Target, Cupin type-2 domain-containing protein: MSEIKKSVFDARPQDLSDEFFELIAGNDEVKIERIISRGHTSPETGWYDQAQHEWVIVLQGEGEITFADGRIIKLGVGEHINIPAHCKHKVSWTKPDEETVWLAVFYS

Starting antibody Fv, with heavy and light chains each numbered sequentially: VH: QVQLVQSGAEVKKPGASVKVSCKASGYTFTSFDINWMRQAPGQGLEWMGWIYPETALTTYADKFQGRVTFTLDTSISTAYMELSRLRSDDTAVYYCARESIAMEAFAYWGQGTLVTVSS VL: DVVMTQSPLSLPVTLGQPASISCRSSQSVRYGLVPNLLHWYLQKPGQSPQLLIYLGSNLASGVPDRFSGSGSGTDFTLKISRVEAEDVGVYYCMQNFQEPPTFGQGTKLEIK

A model of the two together, with the target as the first chain:
């Protein structure tokens, strides 16, 4: 068995009625995930309040993250942010007319 | 290997308090929530809340707000759950649990602590 | 709170036969950047719950492949292709998409 080189820009789903999630690598203490959005946002009610730190980068497109304290952060290509564990947030906007490719690392 | 080891069974009278310990090993204690659940005899599981040891931030389920307190002793990697003003319907097995990041689920459970509340 | 409704609540099964357990949530347990946050646990007699299936369909480590999970959104199913004696216990579905995490009522599987 050999490692196979892949690109986060390839092998995208045809159907993006919902966001696409792909586990790239992970274990008990880390998760590396590709996310592909096209106009998707978090549910209108409720906040994400996850138990792990999340580092996320936008590699294509553009997305916006809103925090419960009122901060709003827009991320374009190459821009990234670290979201501490239990820091309440939501994705408030993703570009509707093209795909946004996110790479997220969840860690302890 | 991740282990959660809880304190032993307790018998209490109505109106008393109980404090259950959960000693963690095999991982960095401050990096993961400790969640608490309980299970009354012959009944299902009920979430009580969590504590995040790095910041001591807590959330308590509404049903237990005002009666439950989570605390820590990080020097011995131990979490505590204290439930006050006990009633007979608090008789249950109490569990601590930790999530797995990749599974996003409670993958590690303590062995459970039976608390019996009777007059 | 998200209500998790399991059926059946009691499931007597002949050894070697298939079993199927249904779990329905009162709201979707998947939305936006979040996969199906629906998990299945088995609690064998006298033991702590053990994670069986996570994120709807993935087998936890050490779980035999005669177990499978399927479904999305609000409707989920756990199947056992051939029930063995060691499968006896109570099966719970659980969502942790929305706080508080909530469990189904349990399905007690027994060999008849």
């Amino acid at each position: 068995m050999s490692e196979i080189k892949k690109s986060v820009f390839d092998a995208r789903p045809q159907d993006l009625s919902d966001e696409f999630f792909e586990l790239i690598a992970g274990n008990d203490e880390v998760k590396i995930e590709r996310i592909i959005s096209r106009g998707h946002t978090s549910p209108e009610t409720g906040w994400y309040d996850q138990a792990q730190h999340e580092w996320v980068i936008v590699l294509q497109g553009e997305g916006e993250i809103t925090f419960a304290d009122g901060r709003i952060i827009k991320l374009g290509v190459g821009e990234h942010i670290n979201i501490p564990a239990h820091c309440k947030h939501k994705v408030s906007w993703t570009k509707p007319d093209e795909e946004t490719v996110w790479l997220a690392v969840f860690y302890s | 290997q991740v282990q959660l080891v809880q304190s032993g069974a307790e018998v209490k009278k109505p109106g008393a308090s109980v404090k259950v310990s959960c000693k963690a090993s095999g991982y960095t204690f401050t990096s993961f929530d400790i969640n608490w659940m309980r299970q009354a005899p012959g009944q299902g599981l009920e979430w009580m809340g969590w504590i995040y040891p790095e910041t001591a931030l807590t959330t308590y389920a509404d049903k237990f707000q005002g009666r439950v307190t989570f605390t820590l002793d990080t020097s011995i990697s131990t979490a505590y759950m204290e439930l006050s003003r006990l009633r007979s319907d608090d008789t249950a097995v109490y569990y601590c649990a930790r999530e797995s990041i990749a599974m996003e689920a409670f993958a590690y459970w303590g062995q459970g602590t039976l608390v019996t509340v009777s007059s | 709170d998200v209500v998790m409704t399991q059926s059946p609540l009691s499931l007597p099964v002949t050894l070697g036969q298939p079993a199927s357990i249904s779990c329905r949530s009162s709201q979707s347990v998947r939305y936006g950047l979040v996969p199906n946050l629906l998990h299945w646990y088995l609690q064998k007699p006298g033991q702590s719950p053990q994670l069986l299936i996570y994120l709807g369909s993935n087998l936890a480590s050490g779980v035999p492949d005669r177990f499978s999970g399927s479904g999305s959104g609000t409707d989920f199913t756990l199947k056992i292709s051939r029930v063995e004696a060691e499968d006896v216990g109570v099966y719970y579905c659980m969502q942790n998409f929305q706080e508080p995490p909530t469990f189904g009522q349990g399905t007690k599987l027994e060999i008849k």

All structures and binding outcomes here are computed predictions, not laboratory measurements.

## Mutant 1

Q: What happens when heavy E99I in CDR-H3 is paired with light L33R in CDR-L1?

A: The mutant comes out about level in the prediction, so the start remains the parent sequence. Heavy 99 only grazes the target either way. Light R33 gains a salt bridge to target E54 and packing on F21, but loses leucine's contact with V91 and backbone hydrogen bond to E19, perhaps an even trade.

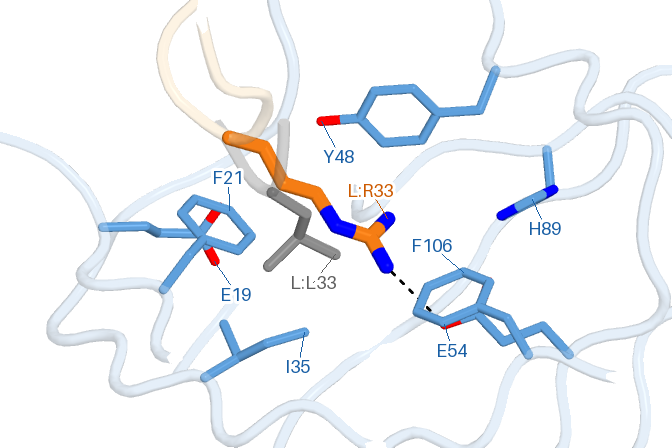
Light L33R near target F21, I35 and E54, with the old side chain gray, the new one orange and target residues blue. The close-ups each come from a single predicted structure, whose polar contacts are dashed; the text goes by what most predictions agree on, which may be fewer bonds.

## Mutant 2

Q: How does adding a side chain with light G32V affect the design?

A: The prediction hardly moves, and glycine stays. Where glycine skims target E19 and T41, valine packs against both, plus H40 and V91, and its backbone hydrogen-bonds to S42. Extra contacts need not mean stronger predicted binding.

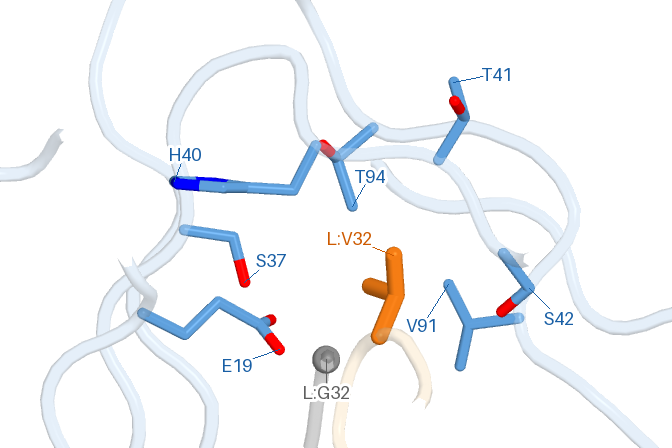
Light G32V beside target E19, H40, T41 and V91.

## Mutant 3

Q: What do neighboring arginines, light L33R and V34R, do?

A: They finish roughly even with the parent sequence and are not kept. Light 33 moves from target I35 and V91 to D15, D18 and F20. Light 34 leaves target Y48 for F21 and a salt bridge with E33, though the nearby positive charge of target K31 may offset that attraction.

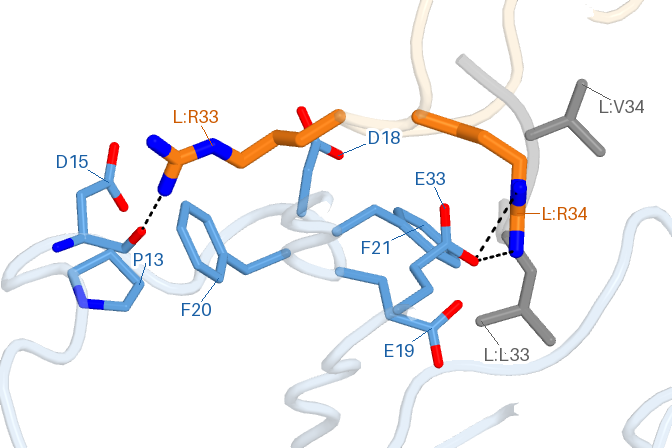
Light L33R and V34R near target D15, F21 and E33, with the old binder laid onto the new pose.

## Mutant 4

Q: And light V34R alone?

A: This also ties in the prediction, leaving the parent sequence unchanged. The arginine again swaps target Y48 for F21 and E33, close to K31, so that arrangement does not require light L33R.

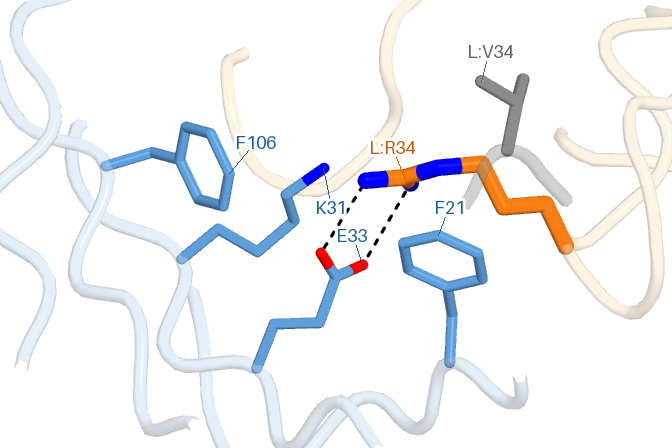
Light V34R near target F21, K31 and E33, with the old binder laid onto the new pose.

## Mutant 5

Q: How does the longer, polar side chain of heavy A102Q fare in CDR-H3?

A: It makes no clear difference and is set aside. Glutamine retains alanine's packing on target G26 and N27 and the backbone pairing with N27. Reaching target L23 and further hydrogen bonding to N27 apparently add little.

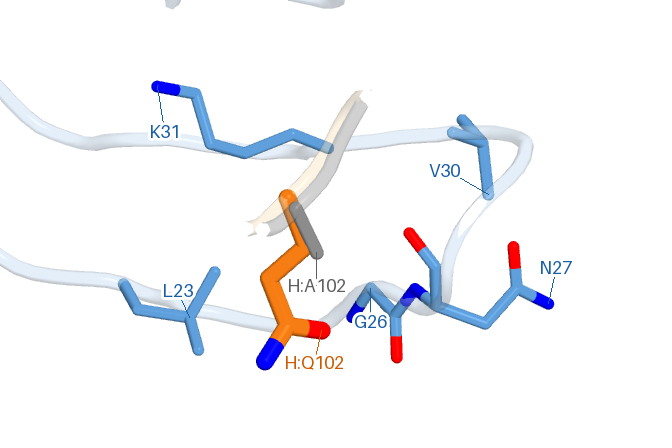
Heavy A102Q beside target L23, G26 and N27.

## Mutant 6

Q: What follows from heavy F32N and D33W in CDR-H1?

A: The pair comes out behind in the prediction and is dropped. In the parent sequence, heavy F32 rests on target E29 and S108, and heavy D33 hydrogen-bonds to target H86. The mutant cannot be placed reliably. Lost packing, a lost hydrogen bond or tryptophan's bulk could each contribute.

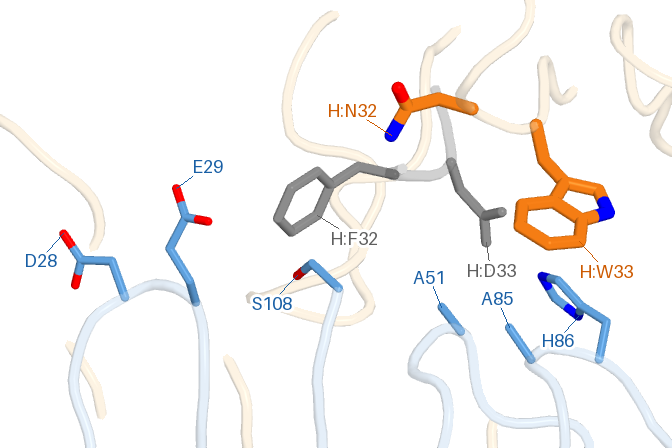
Heavy F32N and D33W near target E29, H86 and S108.

## Mutant 7

Q: What about heavy D33N together with light G32H?

A: The prediction puts this mutant behind, and neither mutation is kept. One removes the charge from a partner of target H86, while the other adds a ring near target E19 and T41. With no dependable structure and both changed at once, the cause stays open.

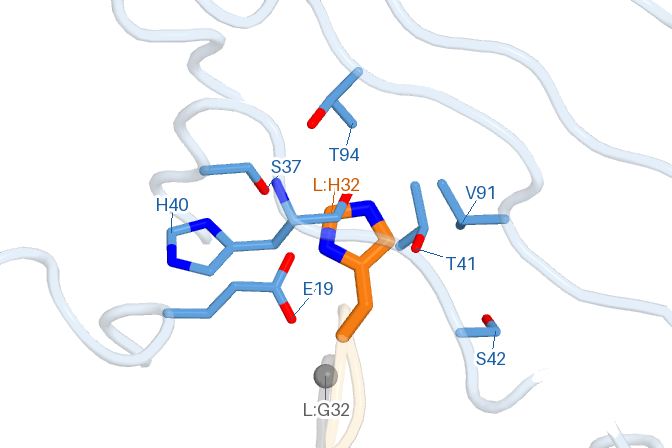
Light G32H near target E19, H40 and T41.

## Mutant 8

Q: How does a positive charge in CDR-H3, from heavy A107K, compare?

A: It comes out ahead in the prediction and joins the parent sequence. Alanine has no lasting target contact, whereas lysine is long enough to lie against target D28 and form a salt bridge. Heavy S100 gains a hydrogen bond to that aspartate as heavy R98 loses its salt bridge there, so the benefit may lie in the whole rearranged network.

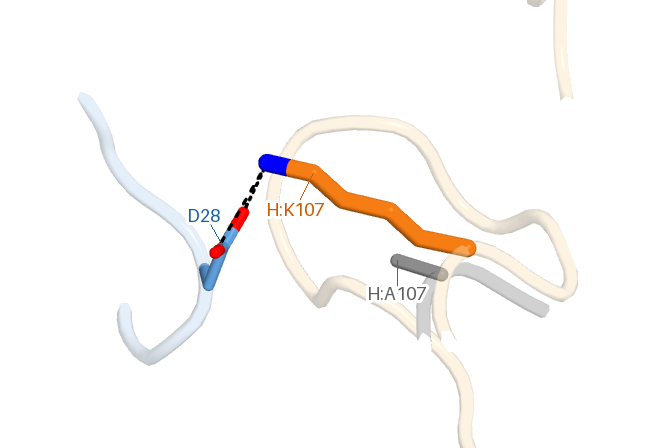
Heavy A107K beside target D28.

## Mutant 9

Q: Where do heavy F32R and light V34Y leave the design?

A: About level with the parent sequence, which stands. Heavy R32 replaces packing on target E29 with a salt bridge and hydrogen-bonds to the D28 backbone. Light 34 trades target Y48 for F21 and a hydrogen bond to K31. These plausible pairings bring no net predicted gain.

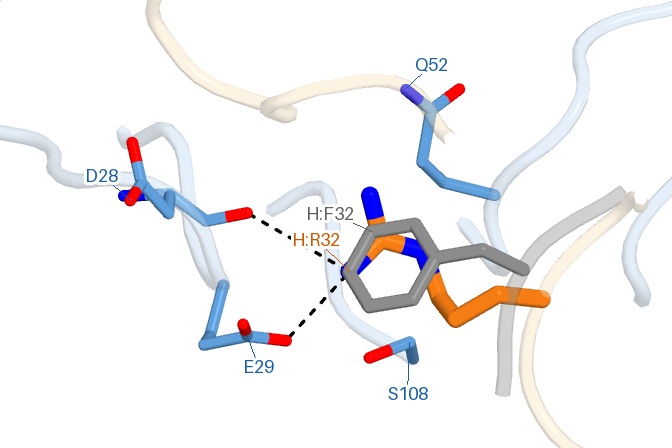
Heavy F32R near target D28, E29 and S108.

## Mutant 10

Q: What does the conservative mutation light L33M change?

A: Little in the prediction, so leucine remains. Methionine still touches the hydrophobic target residues I35 and V91. Losing the contact with target W102 and the backbone hydrogen bond to E19 has no evident cost.

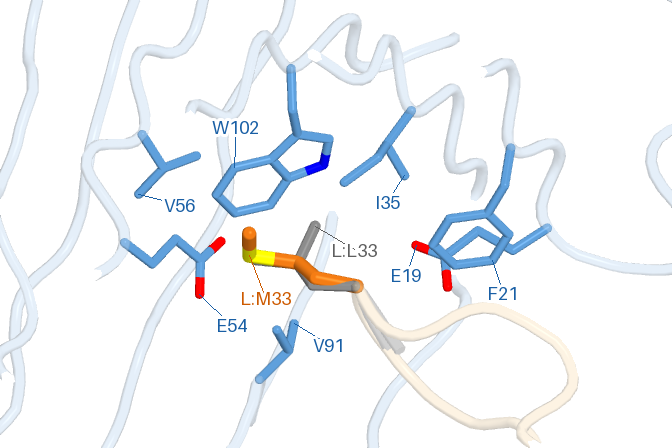
Light L33M near target I35, V91 and W102.

## Mutant 11

Q: What comes of exchanging a ring for a charge in CDR-L1 with light Y31R?

A: The mutant comes out far ahead in the prediction and becomes the parent sequence. Tyrosine lies on target S42 and P43, while arginine lies on F21 and forms a salt bridge with E33, despite nearby K31. Light L33 now reaches target P13 and D15, and light R30 releases target D18.

Light V34R finds the same partners in an earlier parent sequence without benefit. The gain therefore probably involves how the whole loop settles, beyond the salt bridge itself.

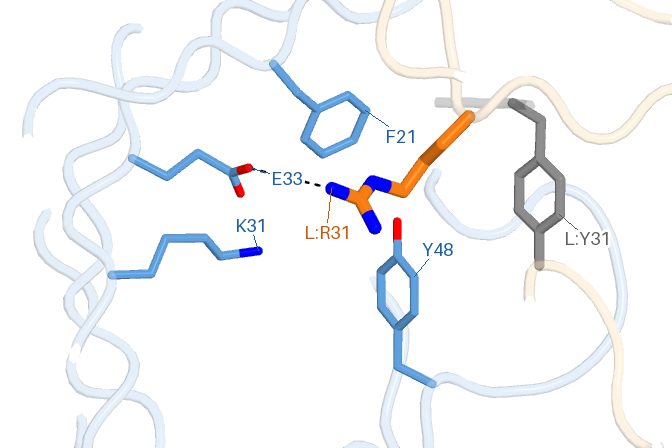
Light Y31R near target F21, K31 and E33, with the old binder laid onto the new pose.

## Mutant 12

Q: How does another lysine in CDR-H3, heavy S100K, fare?

A: It falls far behind in the prediction and is discarded. Serine sits against target D28 and hydrogen-bonds to it, but the mutant has no trustworthy pose. Although lysine's charge complements aspartate, it may be too long for this spot.

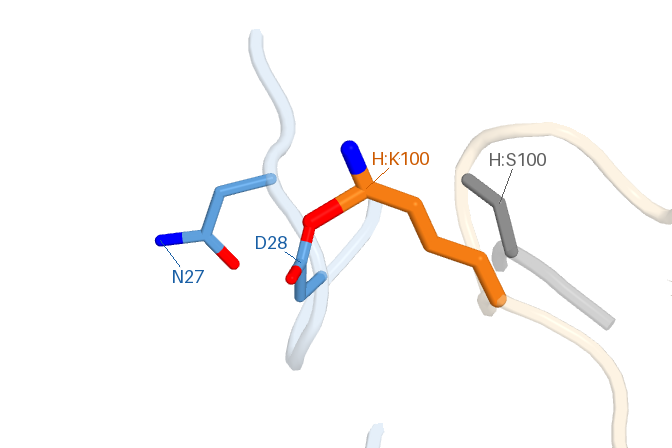
Heavy S100K beside target N27 and D28.

## Mutant 13

Q: What is the effect of light L33H?

A: Histidine comes out behind, so leucine stays. Leucine now spreads across target P13, D15, L16, D18, E19 and F20. Histidine keeps only the F20 packing and backbone pairing with E19, suggesting that a flat, more polar ring fits this surface less well.

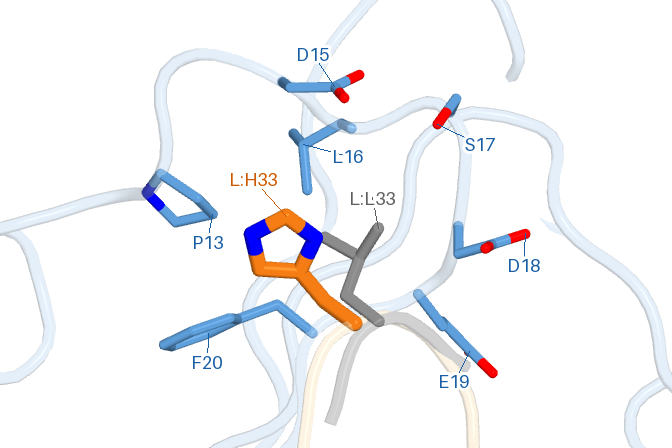
Light L33H near target P13, L16, E19 and F20.

## Mutant 14

Q: Next door, what does light G32Y do?

A: The prediction places it far behind, and it is not carried forward. Glycine only brushes target D18, E19 and F21. Tyrosine packs against E19, but light R31 loses target F21, and light L33 loses target P13 and L16. The large ring seems to unseat its neighbors.

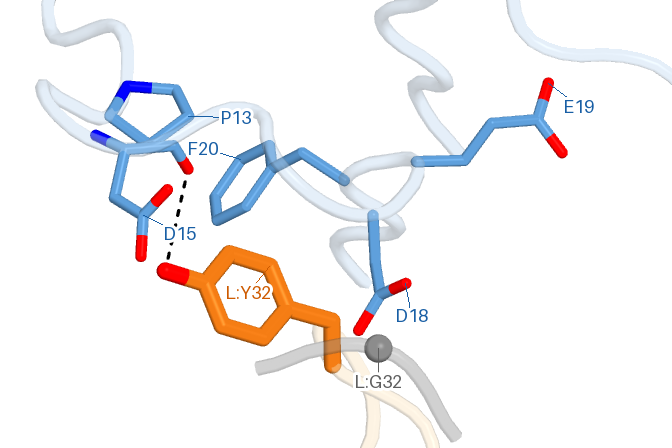
Light G32Y near target P13, D18 and E19, with the old binder laid onto the new pose.

## Mutant 15

Q: What happens when heavy S31G and I101V trim side chains in CDR-H1 and CDR-H3?

A: Together they come out ahead in the prediction, and both enter the parent sequence. Heavy G31 largely gives up serine's contact with target S108. Heavy V101 loses target Y107 but keeps the backbone bond to D28 and packing on D28 through K31 and Q52. The contacts do not explain the gain, and neither mutation can be credited alone.

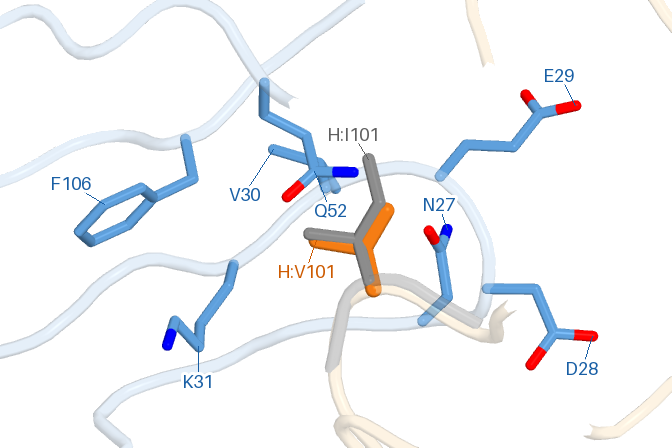
Heavy I101V among target D28, V30, K31 and Q52.

## Mutant 16

Q: How does heavy V101N, similar in size but polar, compare?

A: It lands far behind in the prediction, so valine is retained. Valine nestles against target D28 through K31 and Q52, whereas the mutant yields no reliable complex. Burying an amide there probably costs hydrogen bonds to water that the site cannot replace.

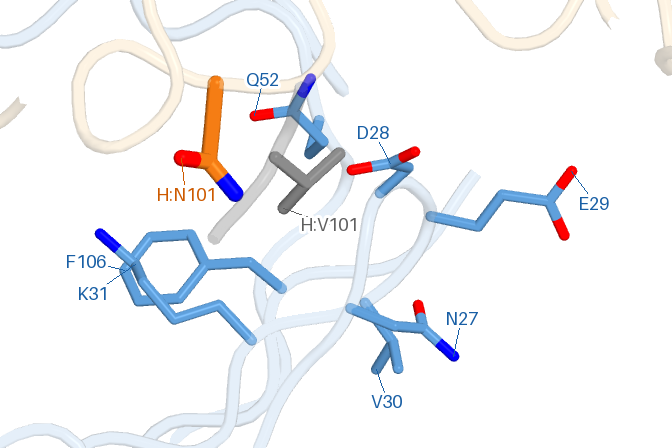
Heavy V101N near target D28, V30 and Q52, with the mutant laid onto the earlier design's pose.

## What the predictions favor

The best design overall is mutant 15, far ahead of the start in the prediction, carrying heavy S31G, I101V and A107K and light Y31R: VH: QVQLVQSGAEVKKPGASVKVSCKASGYTFTGFDINWMRQAPGQGLEWMGWIYPETALTTYADKFQGRVTFTLDTSISTAYMELSRLRSDDTAVYYCARESVAMEAFKYWGQGTLVTVSS VL: DVVMTQSPLSLPVTLGQPASISCRSSQSVRRGLVPNLLHWYLQKPGQSPQLLIYLGSNLASGVPDRFSGSGSGTDFTLKISRVEAEDVGVYYCMQNFQEPPTFGQGTKLEIK

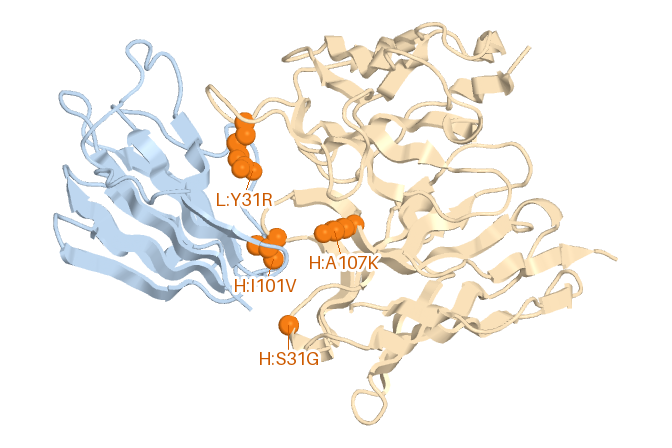
The final complex, with the target pale blue, the binder pale orange and side chains that differ from the start as orange spheres.

The predictions favor a CDR-H3 that surrounds target D28, with a small hydrogen-bonding serine at heavy 100, lysine at heavy 107 and tyrosine at heavy 108. Heavy 101 suits a branched hydrophobic side chain, and the backbones of heavy 101 and 102 pair with target D28 and N27. Heavy E104 answers the charge of target K31, while heavy D33, W50, Y52 and L57 gather around target H86.

In CDR-L1, they favor arginine at light 31 against target F21 and E33, glycine at light 32, and leucine at light 33 along the target stretch from P13 to F20. With that arrangement, they disfavor a bulky ring at light 32 and histidine at light 33. In the heavy chain, they disfavor lysine at 100, asparagine at 101 and possibly any replacement of D33, which is changed only alongside other mutations. Added charges and contacts often leave predicted binding unchanged, so where a side chain sits appears to matter as much as what it can touch.